Side-chain requirements of a nanobody designed against a DUF2934 domain-containing protein

The starting design is a 124-residue nanobody (VHH) whose three CDR loops rest against a helical surface of a bacterial DUF2934 domain-containing protein. All structures and binding effects described here are computed, and none has been measured.

Target sequence: MPAKKESSRKSTAKKVASTARKTKKPDLQEFLDRVEKRAYELYQERMITGAPGDDISDWFHAENEIKKMYKL

Starting nanobody: QVQLVESGGGLVQAGGSLRLSCAASERGVLGFIIGWFRQAPGKEREFVAAIKGYKGTTDYADSVKGRFTISRDNNKNTISLQMNSLKPEDTAVYYCAAVGPFRNARRPESYGHWGQGTQVTVSS

Co-folded model of the target and the binder:
Amino acid sequence: MPAKKESSRKSTAKKVASTARKTKKPDLQEFLDRVEKRAYELYQERMITGAPGDDISDWFHAENEIKKMYKL
Amino acid sequence: QVQLVESGGGLVQAGGSLRLSCAASERGVLGFIIGWFRQAPGKEREFVAAIKGYKGTTDYADSVKGRFTISRDNNKNTISLQMNSLKPEDTAVYYCAAVGPFRNARRPESYGHWGQGTQVTVSS
Repeated sequence: MPAKKESSRKSTAKKVASTARKTKKPDLQEFLDRVEKRAYELYQERMITGAPGDDISDWFHAENEIKKMYKL
Repeated sequence: QVQLVESGGGLVQAGGSLRLSCAASERGVLGFIIGWFRQAPGKEREFVAAIKGYKGTTDYADSVKGRFTISRDNNKNTISLQMNSLKPEDTAVYYCAAVGPFRNARRPESYGHWGQGTQVTVSS
């Protein structure tokens, strides 16, 4: 149970906090580190499954995902 | 998708300098390995230099270390190869190429995107 009746305000703040922590502006290095990690996951998935695509596309797909996460 | 266009080739006397440029069609090549390769008549395409990832780590073939410098411009769309102290042995068609950051930068087989090449001729 929330600490008080204004927990709906806390729920709104929690919604913003949980989503906003990923939508806060990261510094450029943090952003690029996240993109690189995600790009590596996509690259590995293609290597394992044999799915079509190329390395350059993995990077751009990862970049788009991370941008959406941060609402950039 | 990614298109690469080389420029800056030409004829130069031994000891001279040239600066090659590789323009990429996509804004920002921060996540790529961009490599320069060269091919002389009758020879296989050989690695020259690469700049890797957003950190910009560089790698050079032994034959060009200290003479060639690979760099990235401010907008990250153009990769340059400054070639100093040129020798007749540097005569070749020079290609830029792009691949993702998790491949071996020295292997031409790793690269999926290639420019059309620019001729460099070094006269003795």

Numbering runs sequentially along each chain and follows no antibody scheme. In CDR1, Glu26 lies against target Phe60, Leu30 against target Leu32, and Phe32 against target Ile56, Trp59 and Phe60. Tyr54 of CDR2 hydrogen-bonds to target Asp33. In CDR3, Pro101 meets target Trp59, Phe102 lies along the target helix from Glu36 to Tyr43, and Arg103 forms a salt bridge with target Asp55. Each step modifies the running best, initially this design, and is judged against it.

Step 1. Y54H and R103N replace the tyrosine that contacts target Leu32, Asp33 and Glu36 and the arginine that contacts target Tyr43 and Asp55. The pair is predicted to impair binding and is dropped. No reliable binding geometry emerges. Loss of the hydrogen bond or the salt bridge could be responsible, but the two cannot be separated.

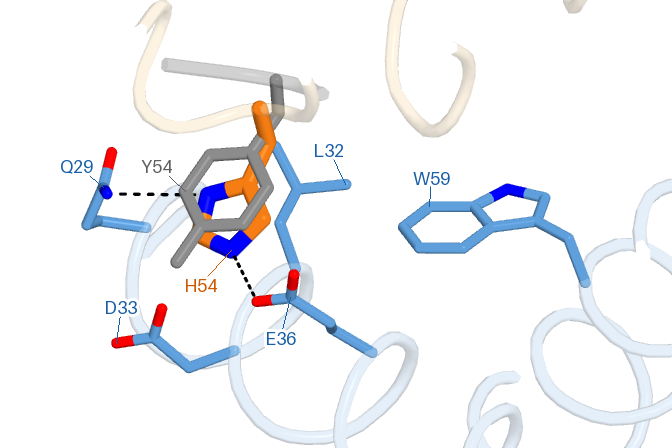
Y54H, with the old side chain in gray, the new one in orange, and target Gln29, Leu32, Asp33, Glu36 and Trp59 in blue. The close-ups each come from a single predicted structure, whose polar contacts are dashed; a bond that most other predictions lack is treated as absent in the text.

Step 2. E26D shortens the side chain on target Phe60, while F102D replaces the ring against target Glu36, Ala39, Tyr40 and Tyr43. The variant is predicted to bind far worse and is discarded. Its placement is uncertain, although Asp102 would plausibly sacrifice aromatic packing and bring a negative charge near target Glu36.

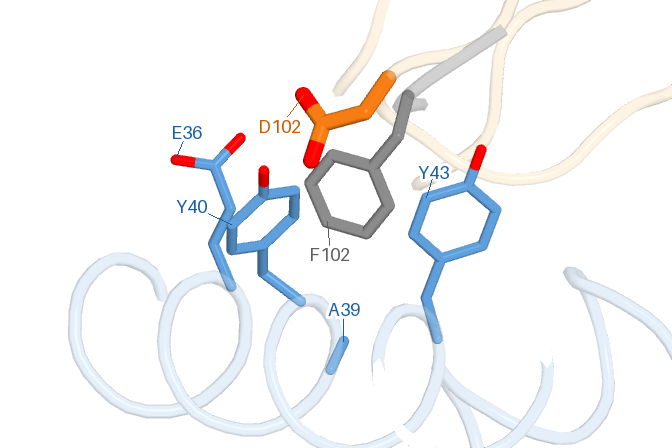
F102D, with the variant laid onto the earlier design's pose, beside target Glu36, Ala39, Tyr40 and Tyr43.

Step 3. F32S changes the residue covering target Ile56, Trp59 and Phe60, and G100N changes a glycine that grazes target Asp55 and Ile56. Together they are predicted to impair binding severely, and neither is kept. The new contacts cannot be assigned. Serine may leave the hydrophobic patch uncovered, or asparagine may crowd CDR3.

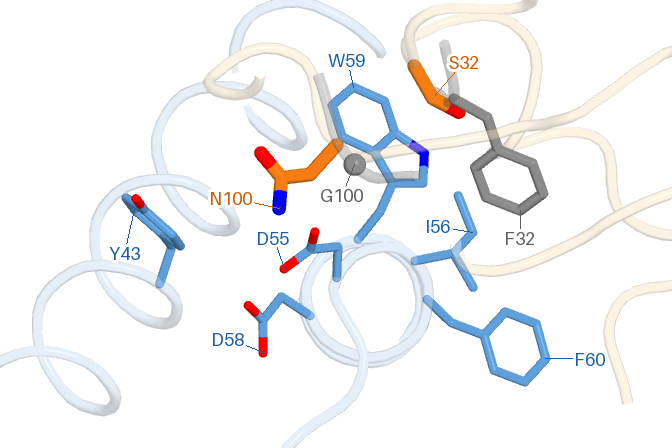
F32S and G100N with target Tyr43, Asp55, Ile56, Asp58, Trp59 and Phe60.

Step 4. R103L alone replaces the arginine that lies on target Tyr43 and pairs with target Asp55, close to the like charge of target Arg46. This nanobody is predicted to bind worse and is set aside. Although its position is unresolved, the result suggests that the salt bridge is worth more than any relief from repulsion.

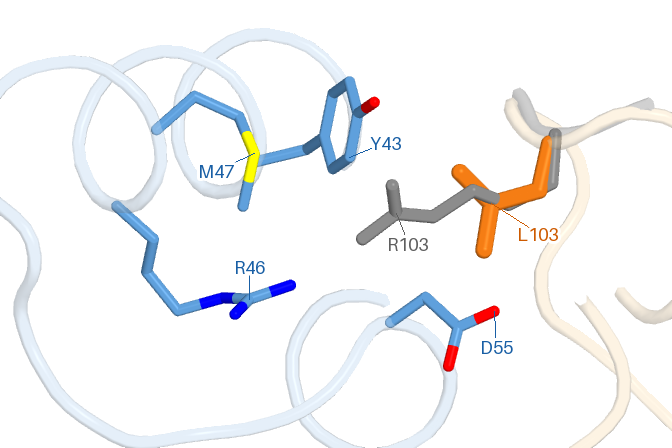
R103L with target Tyr43, Arg46, Met47 and Asp55.

Step 5. G100P puts proline where glycine lightly brushes target Asp55 and Ile56. It is predicted to impair binding, so the running best stands. No dependable complex is obtained, but proline restricts the backbone and may exclude a loop conformation that glycine allows.

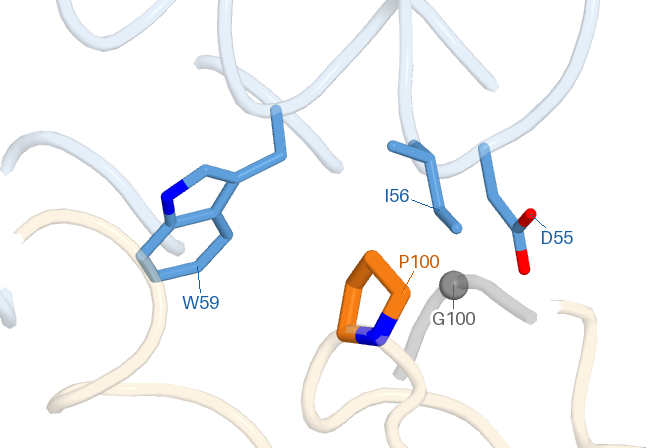
G100P near target Asp55, Ile56 and Trp59.

Step 6. V99E and H113F alter marginal CDR3 contacts, those of Val99 with target Asp55 and Ile56 and of His113 with target Asp54 and Ile56. Worse binding is predicted, and both are abandoned. The geometry remains undetermined. Glutamate might be repelled by the target's aspartates, though losing the histidine could also matter.

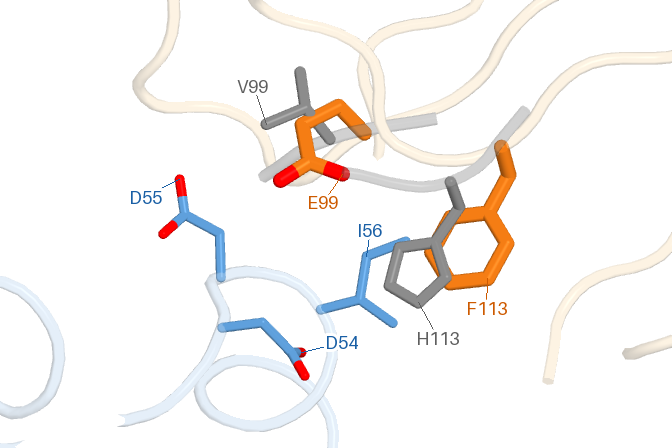
V99E and H113F near target Asp54, Asp55 and Ile56.

Step 7. Y54T and F102L exchange the aromatic residues flanking target Glu36, one reaching target Leu32 and Asp33 and the other target Ala39, Tyr40 and Tyr43. The combination is predicted to bind much worse and is not retained. It has no trustworthy placement. The smaller side chains probably cover less of the helix, with the share of each unknown.

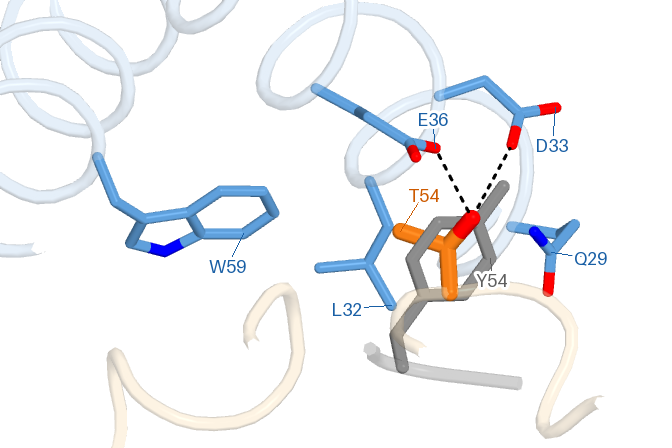
Y54T with target Gln29, Leu32, Asp33, Glu36 and Trp59.

Step 8. F32E replaces the ring on target Ile56, Trp59 and Phe60, and R103H replaces the partner of target Asp55. These substitutions are predicted to impair binding greatly and are rejected. With the interface unresolved, plausible causes include a carboxylate facing a nonpolar patch and a short, mostly neutral histidine standing in for arginine.

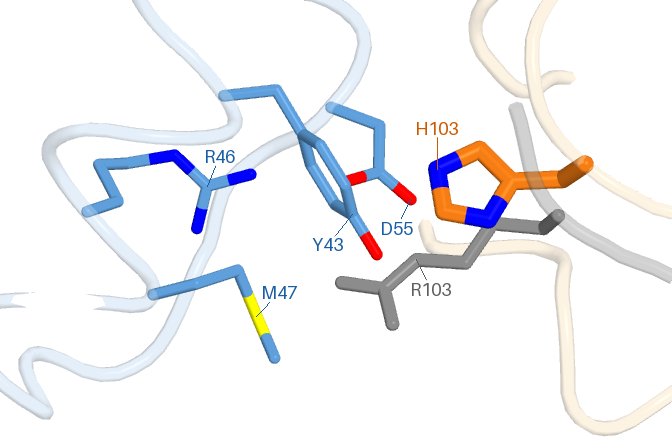
R103H with target Tyr43, Arg46, Met47 and Asp55.

Step 9. G100S adds a small side chain beside target Asp55 and Ile56, while R103Q removes the charge paired with that aspartate. The variant, predicted to bind far worse, goes no further. Its contacts are uncertain, but glutamine cannot form a salt bridge, and serine may further disturb the loop.

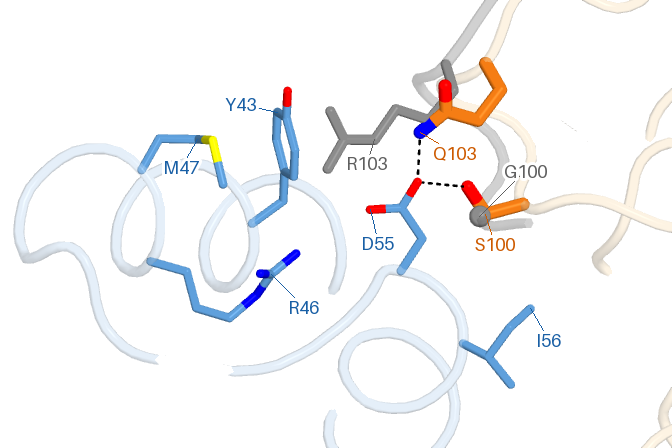
R103Q and G100S with target Tyr43, Arg46, Met47, Asp55 and Ile56.

Step 10. G100R introduces a positive charge at the glycine bordering target Asp55 and Ile56. It is predicted to impair binding sharply and is dropped. The nanobody cannot be placed with confidence. Taken with G100P, this suggests that the small size or backbone freedom of glycine matters more than a potential charge pair.

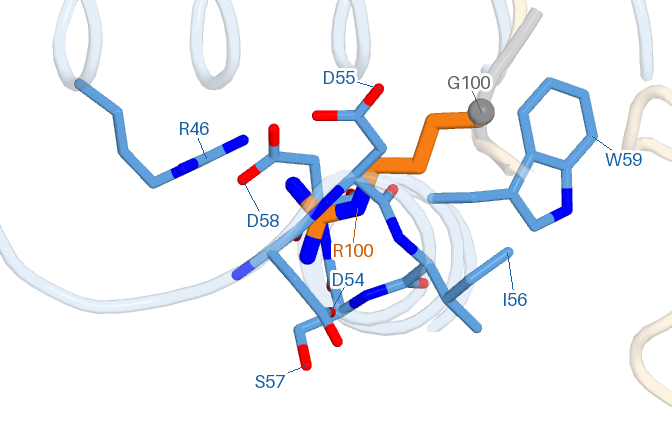
G100R, with the variant laid onto the earlier design's pose, beside target Arg46 and Asp54 through Trp59.

Step 11. V99M lengthens a residue skimming target Asp55 and Ile56, and R103Y replaces the arginine on target Tyr43 and Asp55. Much worse binding is predicted, leaving the running best unchanged. No clear arrangement results. Tyrosine presumably cannot compensate for the missing charge, though methionine may contribute to the loss.

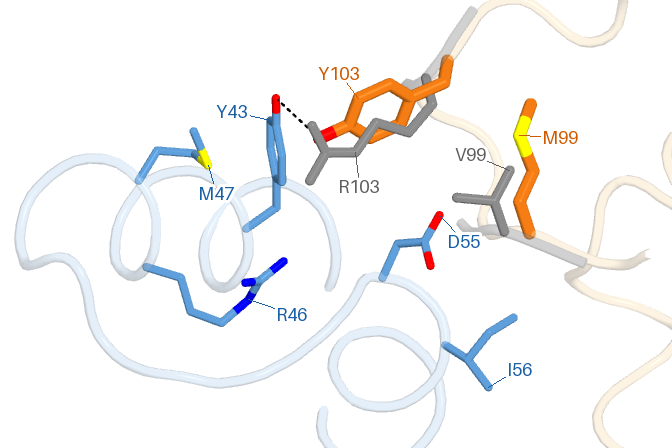
R103Y and V99M with target Tyr43, Arg46, Met47, Asp55 and Ile56.

Step 12. F32L puts an aliphatic side chain in place of the ring on target Ile56, Trp59 and Phe60. It is predicted to improve binding, and the variant becomes the running best. Binder Leu32 retains target Ile56 and Trp59, while binder Arg27 now lies against target Phe60 and binder His113 against target Ile56. A smaller hydrophobic residue seems to preserve coverage while letting its neighbours settle closer.

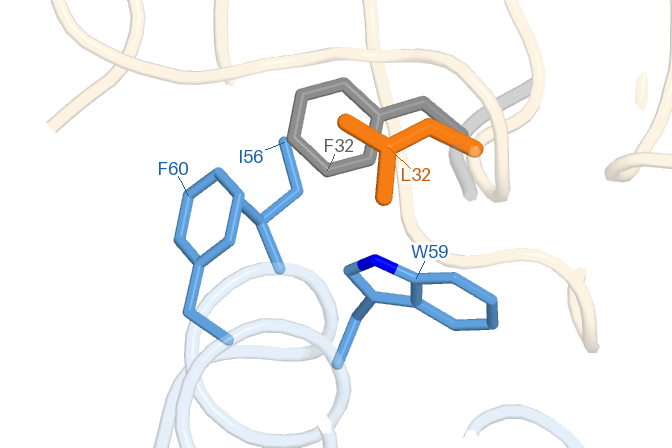
F32L with target Ile56, Trp59 and Phe60.

Step 13. F102H changes the ring that contacts target Glu36, Ala39, Tyr40 and Tyr43. The resulting design is predicted to bind worse and is not kept. His102 holds only the tyrosines, and binder Tyr54 loses target Asp33, hydrogen bond included, and Glu36. The backbone of binder Gly100 gains a hydrogen bond to target Asp55, and binder Pro101 reaches target Glu36, apparently without compensating. The smaller, more polar ring probably fills this site less well.

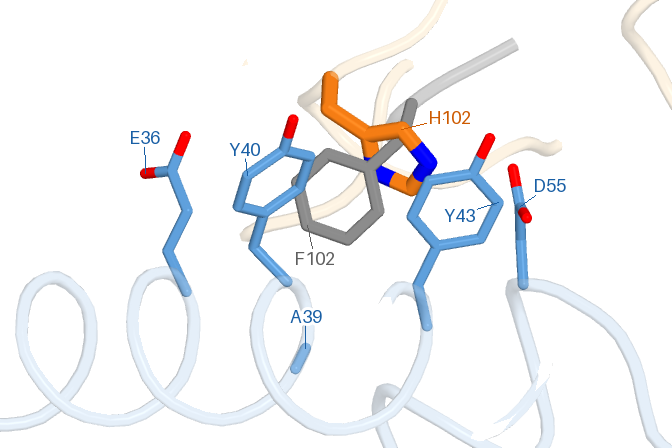
F102H with target Glu36, Ala39, Tyr40, Tyr43 and Asp55.

Step 14. P101L replaces the proline resting on target Trp59. Predicted binding is essentially unchanged, and proline stays. Leu101 touches target Glu36 as well as Trp59, and binder Tyr54 gains a hydrogen bond to the former and contact with the latter. However, binder Arg27 leaves target Phe60 and binder Leu32 leaves target Trp59, so gains and losses may cancel.

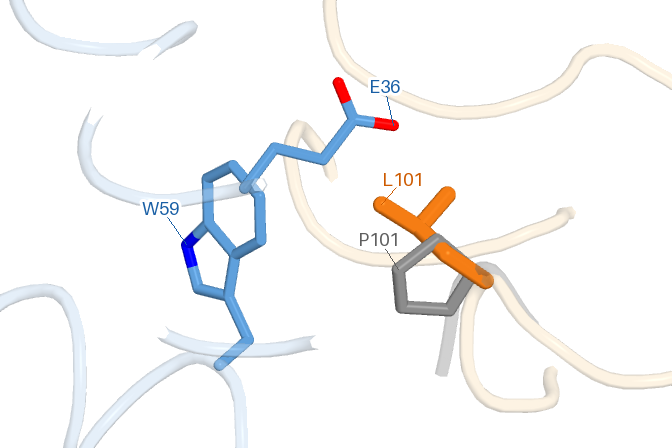
P101L beside target Glu36 and Trp59.

Step 15. R27W substitutes tryptophan for the CDR1 arginine lying on target Phe60. It is predicted to impair binding severely and is discarded. Trp27 only grazes target Glu63, binder Leu30 parts from target Leu32, and binder His113 loses a hydrogen bond to target Asp54. Such scattered losses suggest that the bulky ring shifts how the whole nanobody sits.

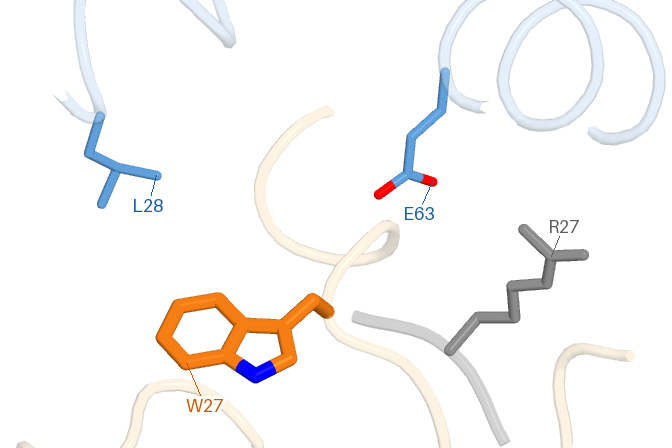
R27W, with the old binder laid onto the new pose, near target Leu28 and Glu63.

Step 16. A98F enlarges a CDR3 alanine in faint contact with target Ile56. The variant is predicted to bind far worse, and alanine remains. No reliable interface is available to explain this, though a phenyl ring may not fit at the base of the loop.

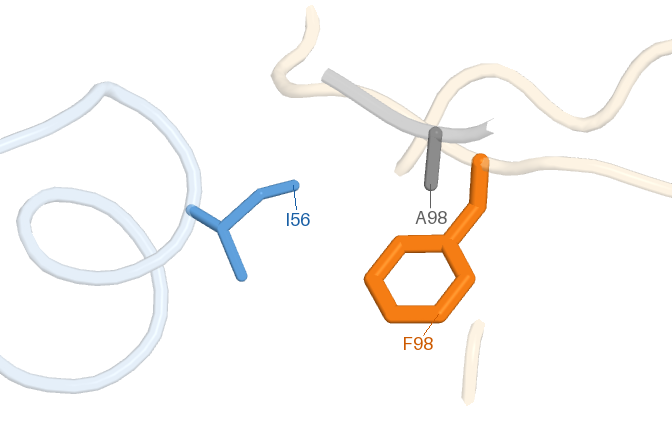
A98F beside target Ile56.

Step 17. L30I reshapes the side chain on target Leu32, and V99T introduces a hydroxyl where valine, in the running best, lies against target Asp55. The pair is predicted to improve binding greatly, and both are carried forward. Ile30 keeps target Leu32, and Thr99 only brushes target Asp55 and Ile56. Binder His113 gains packing against target Asp54, while binder Pro101 loses target Trp59. Threonine may suit the acidic surroundings better, but these modest changes do not explain so large a gain, and neither substitution can be credited alone.

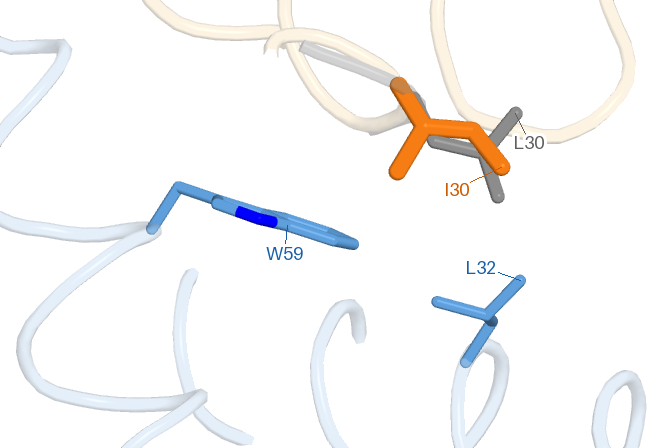
L30I with target Leu32 and Trp59.

The best design overall carries L30I, F32L and V99T. It is predicted to bind far better than the starting nanobody, through a confidently modelled interface.

Final nanobody: QVQLVESGGGLVQAGGSLRLSCAASERGVIGLIIGWFRQAPGKEREFVAAIKGYKGTTDYADSVKGRFTISRDNNKNTISLQMNSLKPEDTAVYYCAATGPFRNARRPESYGHWGQGTQVTVSS

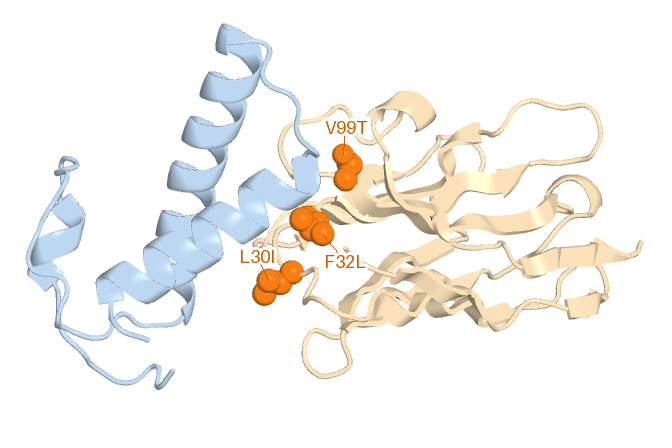
The whole final complex, with the target in pale blue, the binder in pale orange and the side chains that differ from the start as orange spheres.

The predictions favor a binder that covers the target's hydrophobic surface with moderately sized aliphatic side chains: Ile30 on target Leu32, and binder Leu32 on target Ile56 and Trp59. Around them, Arg27 rests on target Phe60 and framework Val2 on target Ile56. Aromatic residues appear to suit the target helix from Leu32 to Tyr43, with direct support for binder Phe102 and only paired substitutions supporting binder Tyr54. The acidic patch is best served by Arg103, salt-bridged to target Asp55, with His113 hydrogen-bonded to target Asp54 and a small, uncharged residue such as threonine at binder position 99.

On the binder, the predictions argue against replacing Gly100, removing the charge of Arg103, making Phe102 smaller or more polar, and placing bulky rings at positions 27 or 98. Polar or acidic residues at binder position 32 and an acid at 99 also look unfavorable, although they appear only alongside other substitutions.